Mutating a helical minibinder against the G domain of GTPase Era

The starting design was a 63-residue, three-helix minibinder that laid its first two helices against the Era-type G domain of GTPase Era from Streptococcus pyogenes serotype M3.

Target sequence: KSGFVAILGRPNVGKSTFLNHVMGQKIAIMSDKAQTTRNKIMGIYTTETEQIVFIDTPGIHKPKTALGDFMVESAYSTLREVETVLFMVPADEKRGKGDDMIIERLKAAKIPVILVINKIDKVHPDQLLEQIDDFRSQMDFKEVVPISALEGNNVPTLIKLLTDNLEE

Starting design: NRERRLRTDEWLFAYYRTYVEKYLKEPTPENRKKVFDHIRAMRKLAKRNPKIRKELKELLKMI

Predicted structure:
């Protein structure tokens, strides 16, 4: 199974921390191979049966030209469409204008969106419940997954959700 | 929908439960206060999720 997953979010929401946690020791090797396309590929998660390519600047509209150019270079030629979008937000900040801009783009794209609320280790549990309710009022998410990328809480849960959505 | 919300509640409950486990392992005053805050949040989840309600009752017996 393999697929593309886009990670969207304002700066400093924890995208790199999440990827470092997921990749473990493999990031250094894959970074060297993806140096020429690095500004679009954030990392590659690989198991014996599964592969997820995480990208930073997705063509949410899925333009073939952008994905085609991205895929011409490598063994990723079978990976042509974004399967899921991870919308990452920090639990310790209120929803703001940057988040609202991303939400409007996501509504237009009609791609499955998983809301990932990161940094749950930094907030009072009541605040987290309020944040979840607030984001749910803005759009329909396929799933809402509270995580701590720093501590690893619920990161395996999120990965399982992503791998369960992969196509053969 | 409601099934998606229930799954999120269960993931939150599993995370909040770790604060109880930490208190049982290290029963400091600071950890005790965190337990109370997190139990209150877990009670809110239990109001809308019967599976959590059952699990919370079992968890509270340990305290």
């Amino acid at each position: 199974k393999s697929g593309f997953v886009a990670i969207l979010g304002r700066p400093n929401v924890g995208k790199s921390t999440f990827l470092n946690h997921v990749m473990g020791q493999k990031i250094a090797i894959m970074s060297d191979k993806a140096q020429t396309t690095r500004n679009k590929i954030m990392g590659i998660y690989t198991t014996e049966t599964e592969q997820i390519v995480f990208i930073d600047t997705p063509g949410i509209h899925k333009p073939k030209t952008a994905l085609g150019d991205f895929m011409v270079e490598s063994a990723y030629s079978t990976l042509r469409e974004v399967e899921t979008v991870l919308f990452m937000v920090p639990a310790d900040e209120k929803r703001g204008k940057g988040d609202d801009m991303i939400i409007e783009r996501l509504k237009a794209a009609k791609i499955p969106v998983i809301l990932v609320i990161n940094k749950i280790d930094k907030v009072h549990p009541d605040q987290l419940l309020e944040q979840i309710d607030d984001f749910r009022s803005q759009m329909d998410f396929k799933e809402v997954v509270p995580i701590s990328a720093l501590e690893g809480n619920n990161v395996p849960t999120l990965i399982k959700l992503l791998t369960d959505n992969l196509e053969e | 929908n409601r099934e998606r919300r229930l799954r999120t509640d269960e993931w939150l409950f599993a995370y909040y439960r770790t604060y109880v486990e930490k208190y049982l392992k290290e029963p400091t005053p600071e950890n005790r206060k965190k337990v109370f805050d997190h139990i209150r949040a877990m009670r809110k989840l239990a109001k809308r999720n019967p599976k959590i309600r059952k699990e919370l009752k079992e968890l509270l017996k340990m305290i």

All structures and binding effects here were computed predictions, not measurements.

On binder helix 1, Trp11, Leu12, Tyr15 and Tyr16 covered a largely hydrophobic surface around the target's Pro146 and Leu128, while Arg4, Arg7 and Thr8 followed the target's loop and strand from Asp140 to Val144. Helix 2 rested on the target's His124, Pro125 and Asp126. Each mutant was made from the running best, initially this design, and its mutations were carried forward only where stated.

1. The first mutant changed histidine 38 to arginine in helix 2, where the histidine lay against the target's Pro125. Once this was introduced, the predicted interaction stayed about the same. Arg38 kept that contact and hydrogen-bonded to the target's Val123 backbone, but helix 1 lost some contacts, which may have offset the gain.

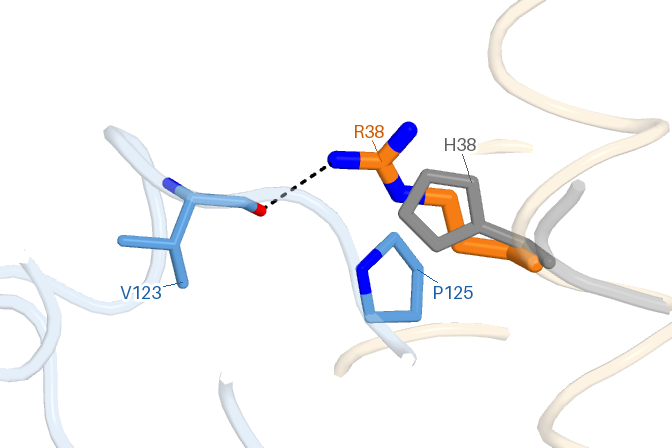
Histidine 38 to arginine, with the old side chain gray, the new one orange, and target residues Val123 and Pro125 blue. Only one of the repeated predictions is pictured each time, with dashes for its possible hydrogen bonds; only those that persist from model to model count as bonds in the text.

2. Tyrosine 16 to phenylalanine came with alanine 41 to tyrosine. Both old residues touched the target's Pro125, and Tyr16 also hydrogen-bonded to its backbone and contacted Leu128. The predicted change in binding was a large decrease. The binder could not be placed reliably; perhaps tyrosine was too bulky for the alanine's space.

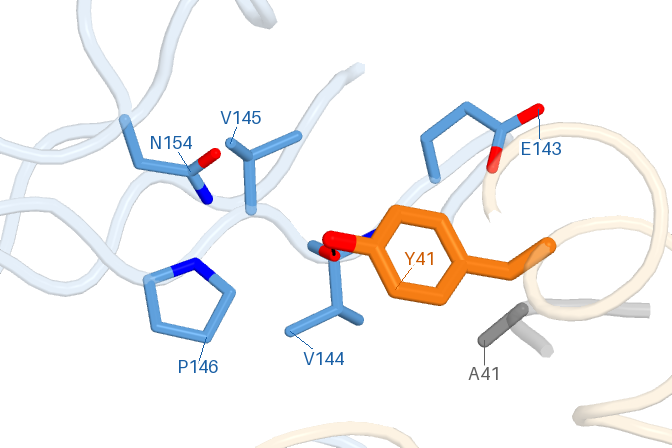
Alanine 41 to tyrosine, with the old binder laid onto the new pose, near target residues Glu143 to Pro146 and Asn154.

3. Tyrosine 16 to valine, alone, removed the ring lying on the target's Pro125 and Leu128. This mutant was predicted to engage the target less tightly than the running best. Val16 made no lasting contact, and binder Leu12 lost the target's Ile132. A short, beta-branched side chain was probably a poor substitute for an aromatic one in this helix.

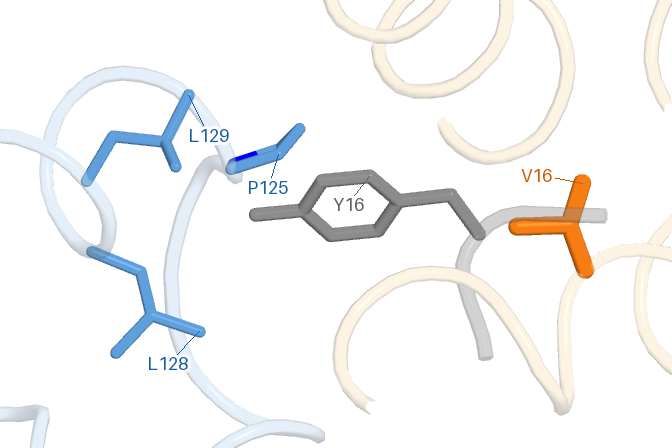
Tyrosine 16 to valine, with target Pro125, Leu128 and Leu129.

4. This mutant combined arginine 4 to glutamine, threonine 8 to valine, tryptophan 11 to phenylalanine and leucine 12 to valine. On the target, Arg4 had paired with Asp140, Thr8 had hydrogen-bonded to Arg136 and the Val144 backbone, and the other two had covered the patch around Pro146. Incorporating them sharply reduced predicted affinity. No dependable binding arrangement emerged. Losing polar groups and hydrophobic bulk together was a likely cause, though no single mutation could be blamed.

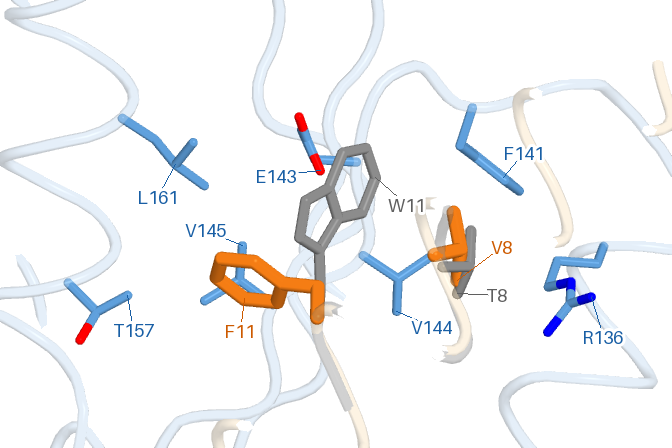
Tryptophan 11 to phenylalanine and threonine 8 to valine, with the old binder overlaid on the new pose, near target Arg136, Val144, Val145 and Leu161.

5. Tyrosine 16 to phenylalanine and histidine 38 to arginine, both at the target's Pro125, were joined by isoleucine 52 to valine and methionine 62 to arginine, off the interface in helix 3. With these introduced, the modelled interaction strengthened slightly, and all four entered the running best. Arg38 touched Pro125, Phe16 had no stable contact, and binder Tyr15 gained the target's Asp121 and Glu151. The benefit may have been indirect and could not be assigned to one mutation.

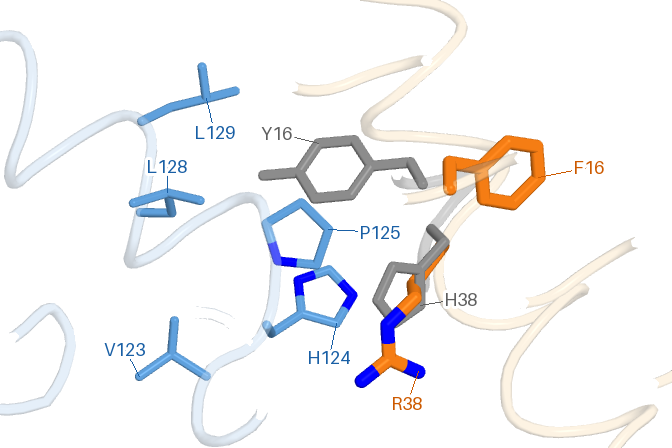
Tyrosine 16 to phenylalanine and histidine 38 to arginine, with target Val123, His124, Pro125, Leu128 and Leu129.

6. Arginine 4 to asparagine and threonine 8 to leucine replaced residues bonded to the target's Asp140, Arg136 and nearby backbone. The computed effect on binding was a steep drop. The binder's placement became uncertain. Leucine is larger than threonine and lacks its hydroxyl, so it plausibly fitted badly against the strand, although the lost arginine may also have mattered.

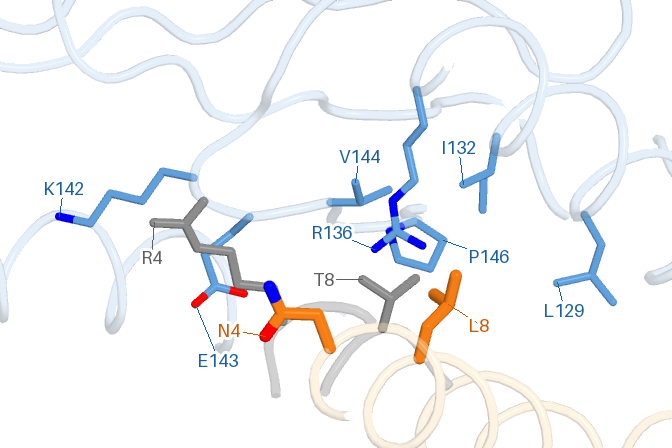
Threonine 8 to leucine and arginine 4 to asparagine, with target residues including Arg136, Lys142 and Val144.

7. Threonine 18 to leucine was paired with valine 35 to alanine. Thr18 only grazed the target's Asn153, and Val35 had no regular target partner. The binder bearing both was predicted to hold more tightly than the running best, and replaced it. Neither new residue added contacts, but binder Phe16 settled onto the target's Pro125 and Leu128, and Tyr15 traded its Glu151 hydrogen bond for one to the Asp121 backbone. Both new residues favor helices, which may have improved the scaffold.

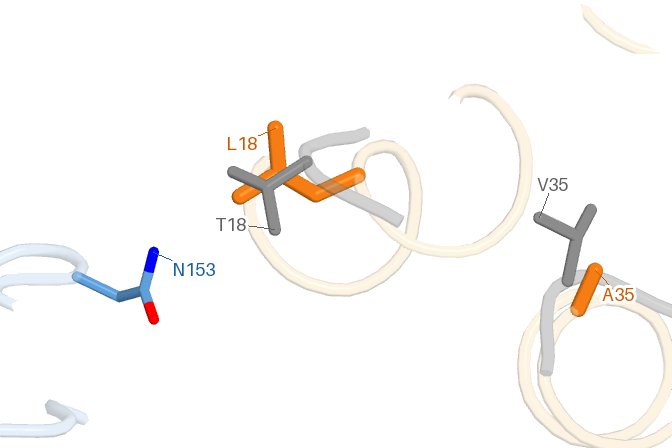
Threonine 18 to leucine and valine 35 to alanine, with target Asn153.

8. Leucine 18 to histidine came with arginine 38 to tyrosine. Leu18 brushed the target's Asn153, while Arg38 now reached the Val123 backbone as well as Pro125. Incorporating the pair reduced expected affinity. Tyr38 kept only the Pro125 contact, and His18 had none that persisted. The lost hydrogen bond or histidine's weaker helix preference might have contributed.

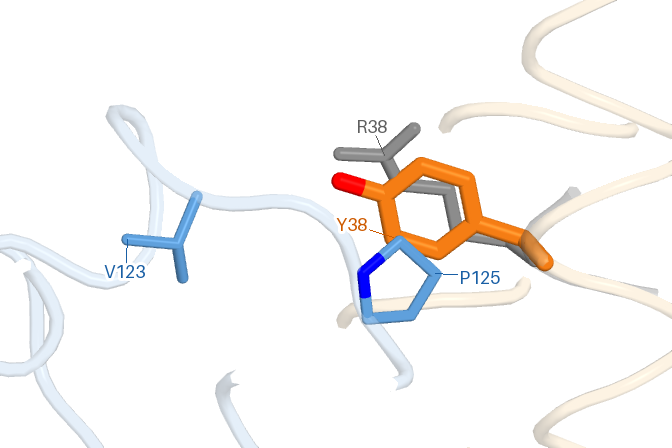
Arginine 38 to tyrosine, with target Val123 and Pro125.

9. Arginine 4 to tryptophan and arginine 7 to glutamine replaced, respectively, a contact with the target's Lys142 and a salt bridge to Glu143. Once they were introduced, the predicted interaction weakened greatly. Trp4 spread over the target's Glu143 to Val145 and Leu161, Gln7 found no partner, and binder Trp11 lost Val145 and Thr157. The new ring probably competed with Trp11, compounding the loss of the salt bridge.

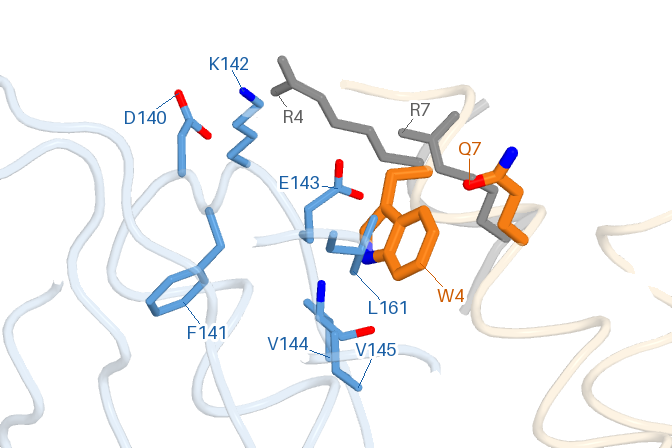
Arginine 4 to tryptophan and arginine 7 to glutamine, with target Asp140 to Val145 and Leu161.

10. Arginine 2 to glutamate altered a residue outside the interface, and arginine 38 to histidine restored the original residue beside the target's Val123 and Pro125. The predicted change in binding was essentially none. His38 still touched Pro125 without bonding to Val123, suggesting that this hydrogen bond was dispensable.

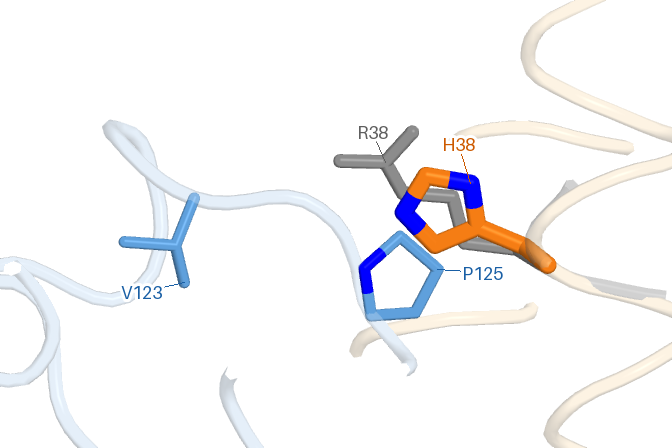
Arginine 38 to histidine, with target Val123 and Pro125.

11. Leucine 12 to valine accompanied arginine 38 to glycine. Leu12 had nestled among the target's Leu128, Ile132 and Pro146, and Arg38 against Pro125. This mutant was modelled to bind far less tightly than the running best. Val12 reached only Leu128, Gly38 scarcely met Pro125, and binder Asp37 lost the target's His124. Poorer packing and glycine's flexibility could both have been responsible.

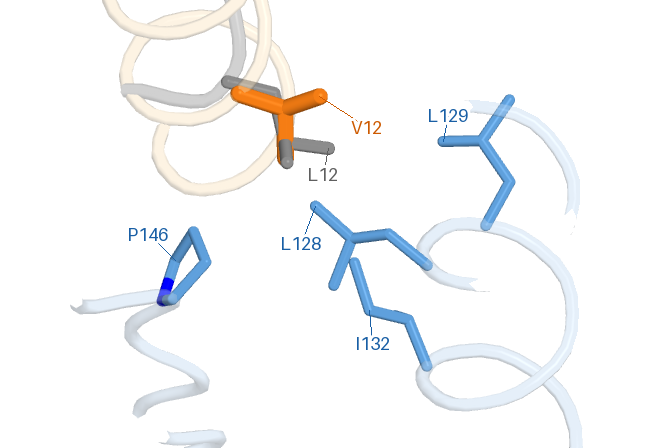
Leucine 12 to valine, with target Leu128, Leu129, Ile132 and Pro146.

12. Glutamate 10 to aspartate shortened a helix 1 side chain that had no consistent target contact. Incorporating it boosted predicted affinity slightly, and it joined the running best. Asp10 also stayed off the target, so the contacts did not explain the gain.

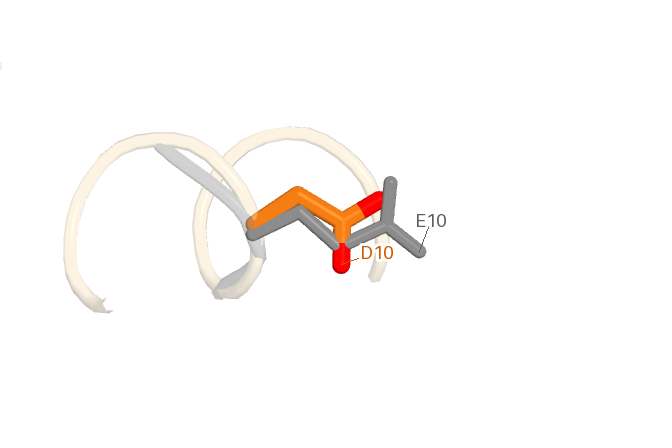
Glutamate 10 to aspartate, with no target residue near enough to draw.

13. Arginine 7 to tyrosine replaced the salt-bridge partner of the target's Glu143. With it introduced, the computed interaction weakened severely. Tyr7 lay on the target's Thr157 and Leu161 instead. Together with the earlier glutamine mutant, this suggested that the charge pair was worth more than extra packing.

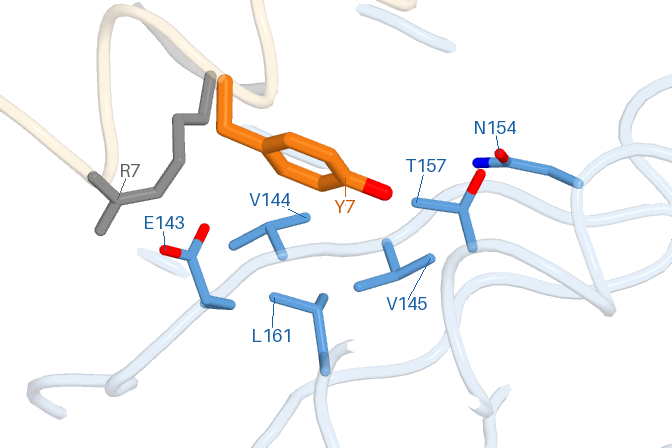
Arginine 7 to tyrosine, with target residues including Glu143, Thr157 and Leu161.

14. Arginine 4 to lysine kept the charge of a residue that touched the target's Lys142 and hydrogen-bonded to its backbone. The expected change in binding was negligible. Lys4 still touched Lys142, paired with Asp140 and bonded to the Phe141 backbone, so either long, positive side chain seemed to suit this target loop.

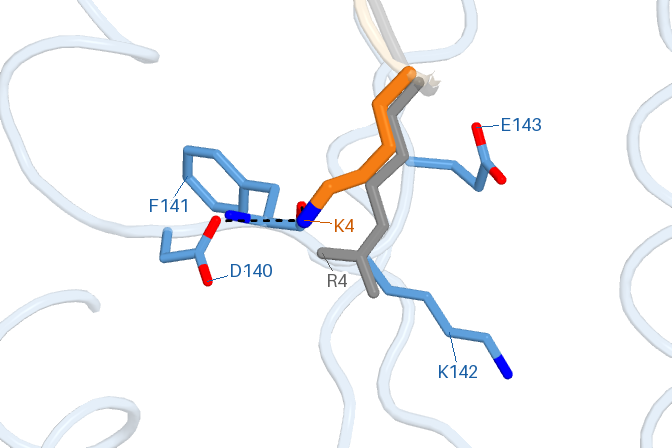
Arginine 4 to lysine, with target Asp140 to Glu143.

15. Arginine 4 to asparagine and arginine 38 to valine changed the residues contacting the target's Lys142 and its Val123 and Pro125, respectively. The binder bearing them was predicted to engage less tightly than the running best. Asn4 hydrogen-bonded to the target's Arg136 and loop backbone, and Val38 kept Pro125, but binder Ala41 lost it. The missing charges or valine's poor fit in a helix may have outweighed the new bonds.

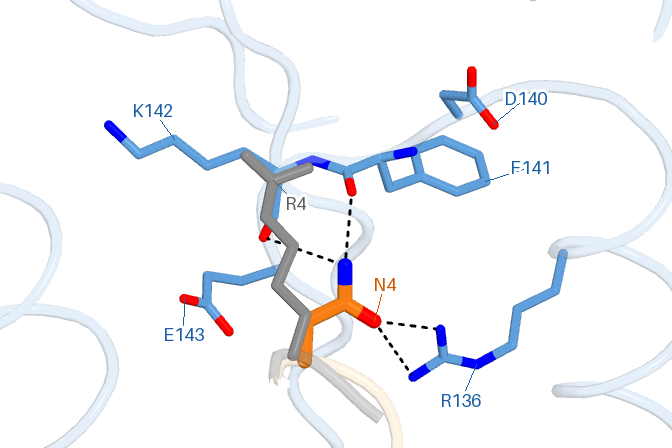
Arginine 4 to asparagine, with target Arg136 and Asp140 to Glu143.

16. Tyrosine 15 to phenylalanine took the hydroxyl from a residue that lay on the target's Ile120 and Asn153 and bonded to the Asp121 backbone. Incorporating it left predicted affinity about the same. Phe15 touched all three, implying that the ring mattered more than the hydrogen bond.

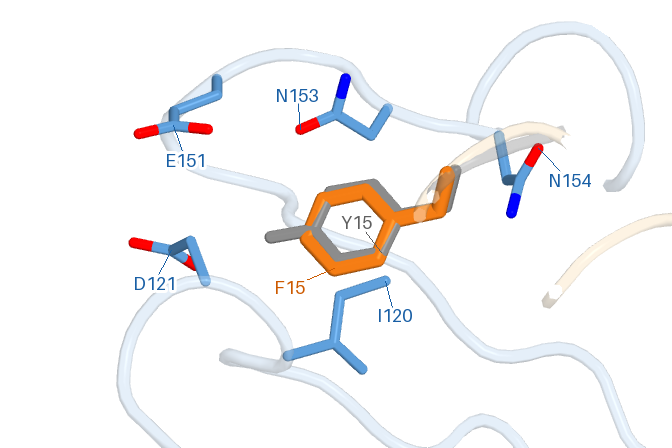
Tyrosine 15 to phenylalanine, with target residues including Ile120, Asp121 and Asn153.

17. Arginine 5 to aspartate reversed a positive charge lying against the target's like-charged Arg136. Once it was introduced, the modelled interaction persisted roughly unaltered. Asp5 formed a salt bridge with Arg136, but binder Thr8 lost its hydrogen bond to that residue, possibly cancelling any benefit.

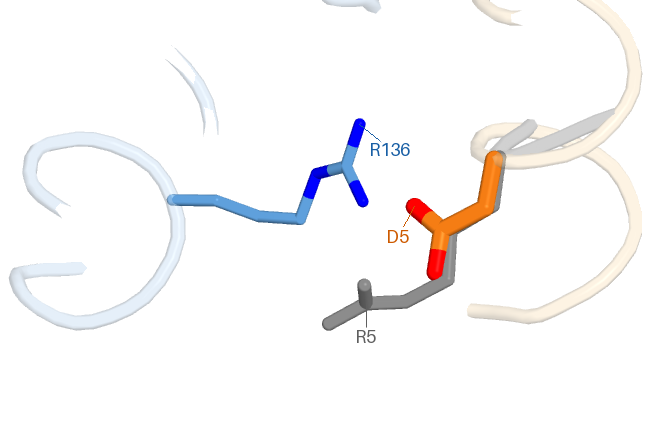
Arginine 5 to aspartate, with target Arg136.

18. Arginine 5 to glutamate placed a longer acid at the same contact with the target's Arg136. The computed change in binding was again minimal. Glu5 touched Arg136 without a salt bridge. Across all three side chains, charge at this position appeared to matter little.

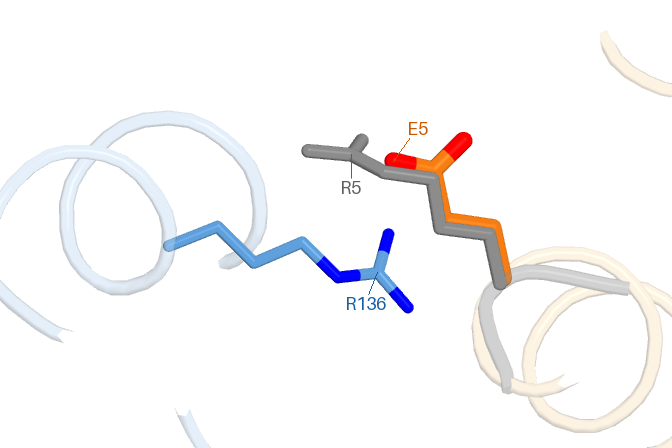
Arginine 5 to glutamate, with target Arg136.

The overall best was mutant 12, predicted to bind far better than the starting design, with a confidently modelled interface. It carried glutamate 10 to aspartate, tyrosine 16 to phenylalanine, threonine 18 to leucine, valine 35 to alanine, histidine 38 to arginine, isoleucine 52 to valine and methionine 62 to arginine.

Final design: NRERRLRTDDWLFAYFRLYVEKYLKEPTPENRKKAFDRIRAMRKLAKRNPKVRKELKELLKRI

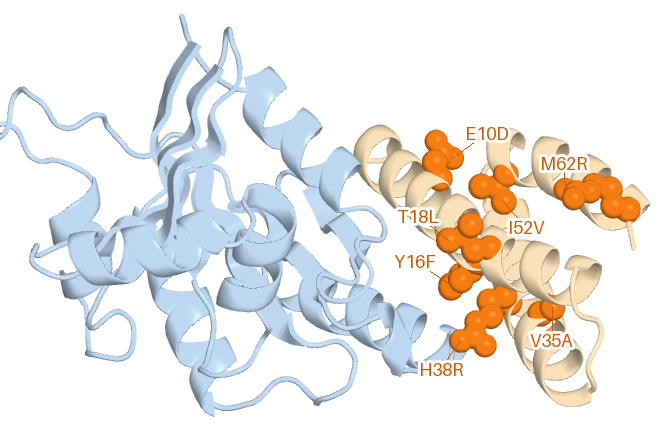
The whole final complex, with the target pale blue, the binder pale orange, and side chains that differ from the start as orange spheres.

Against this target, the predictions favored large hydrophobic side chains along binder helix 1: Trp11 on the target's Val145, Pro146, Thr157 and Leu161, Leu12 on Leu128 and Ile132, and aromatic rings at 15 and 16. Beside these, they favored Arg7 paired with the target's Glu143, a small hydrogen-bonding Thr8 against the strand, and arginine or lysine at 4. The evidence for positions 8, 11 and 12 came only from contacts and combined mutations.

On helix 2, the predictions favored arginine or histidine at 38 and probably a small residue at 41 over the target's Pro125, with binder Asp37 and Lys44 meeting His124 and Asp126. Position 5 accepted either charge. They disfavored neutralizing position 7, valine at 16, and combinations that shrank Leu12 or put large hydrophobic residues at 4, 8 or 41. Every predicted gain included a mutation outside the interface, so the supporting positions also deserved attention.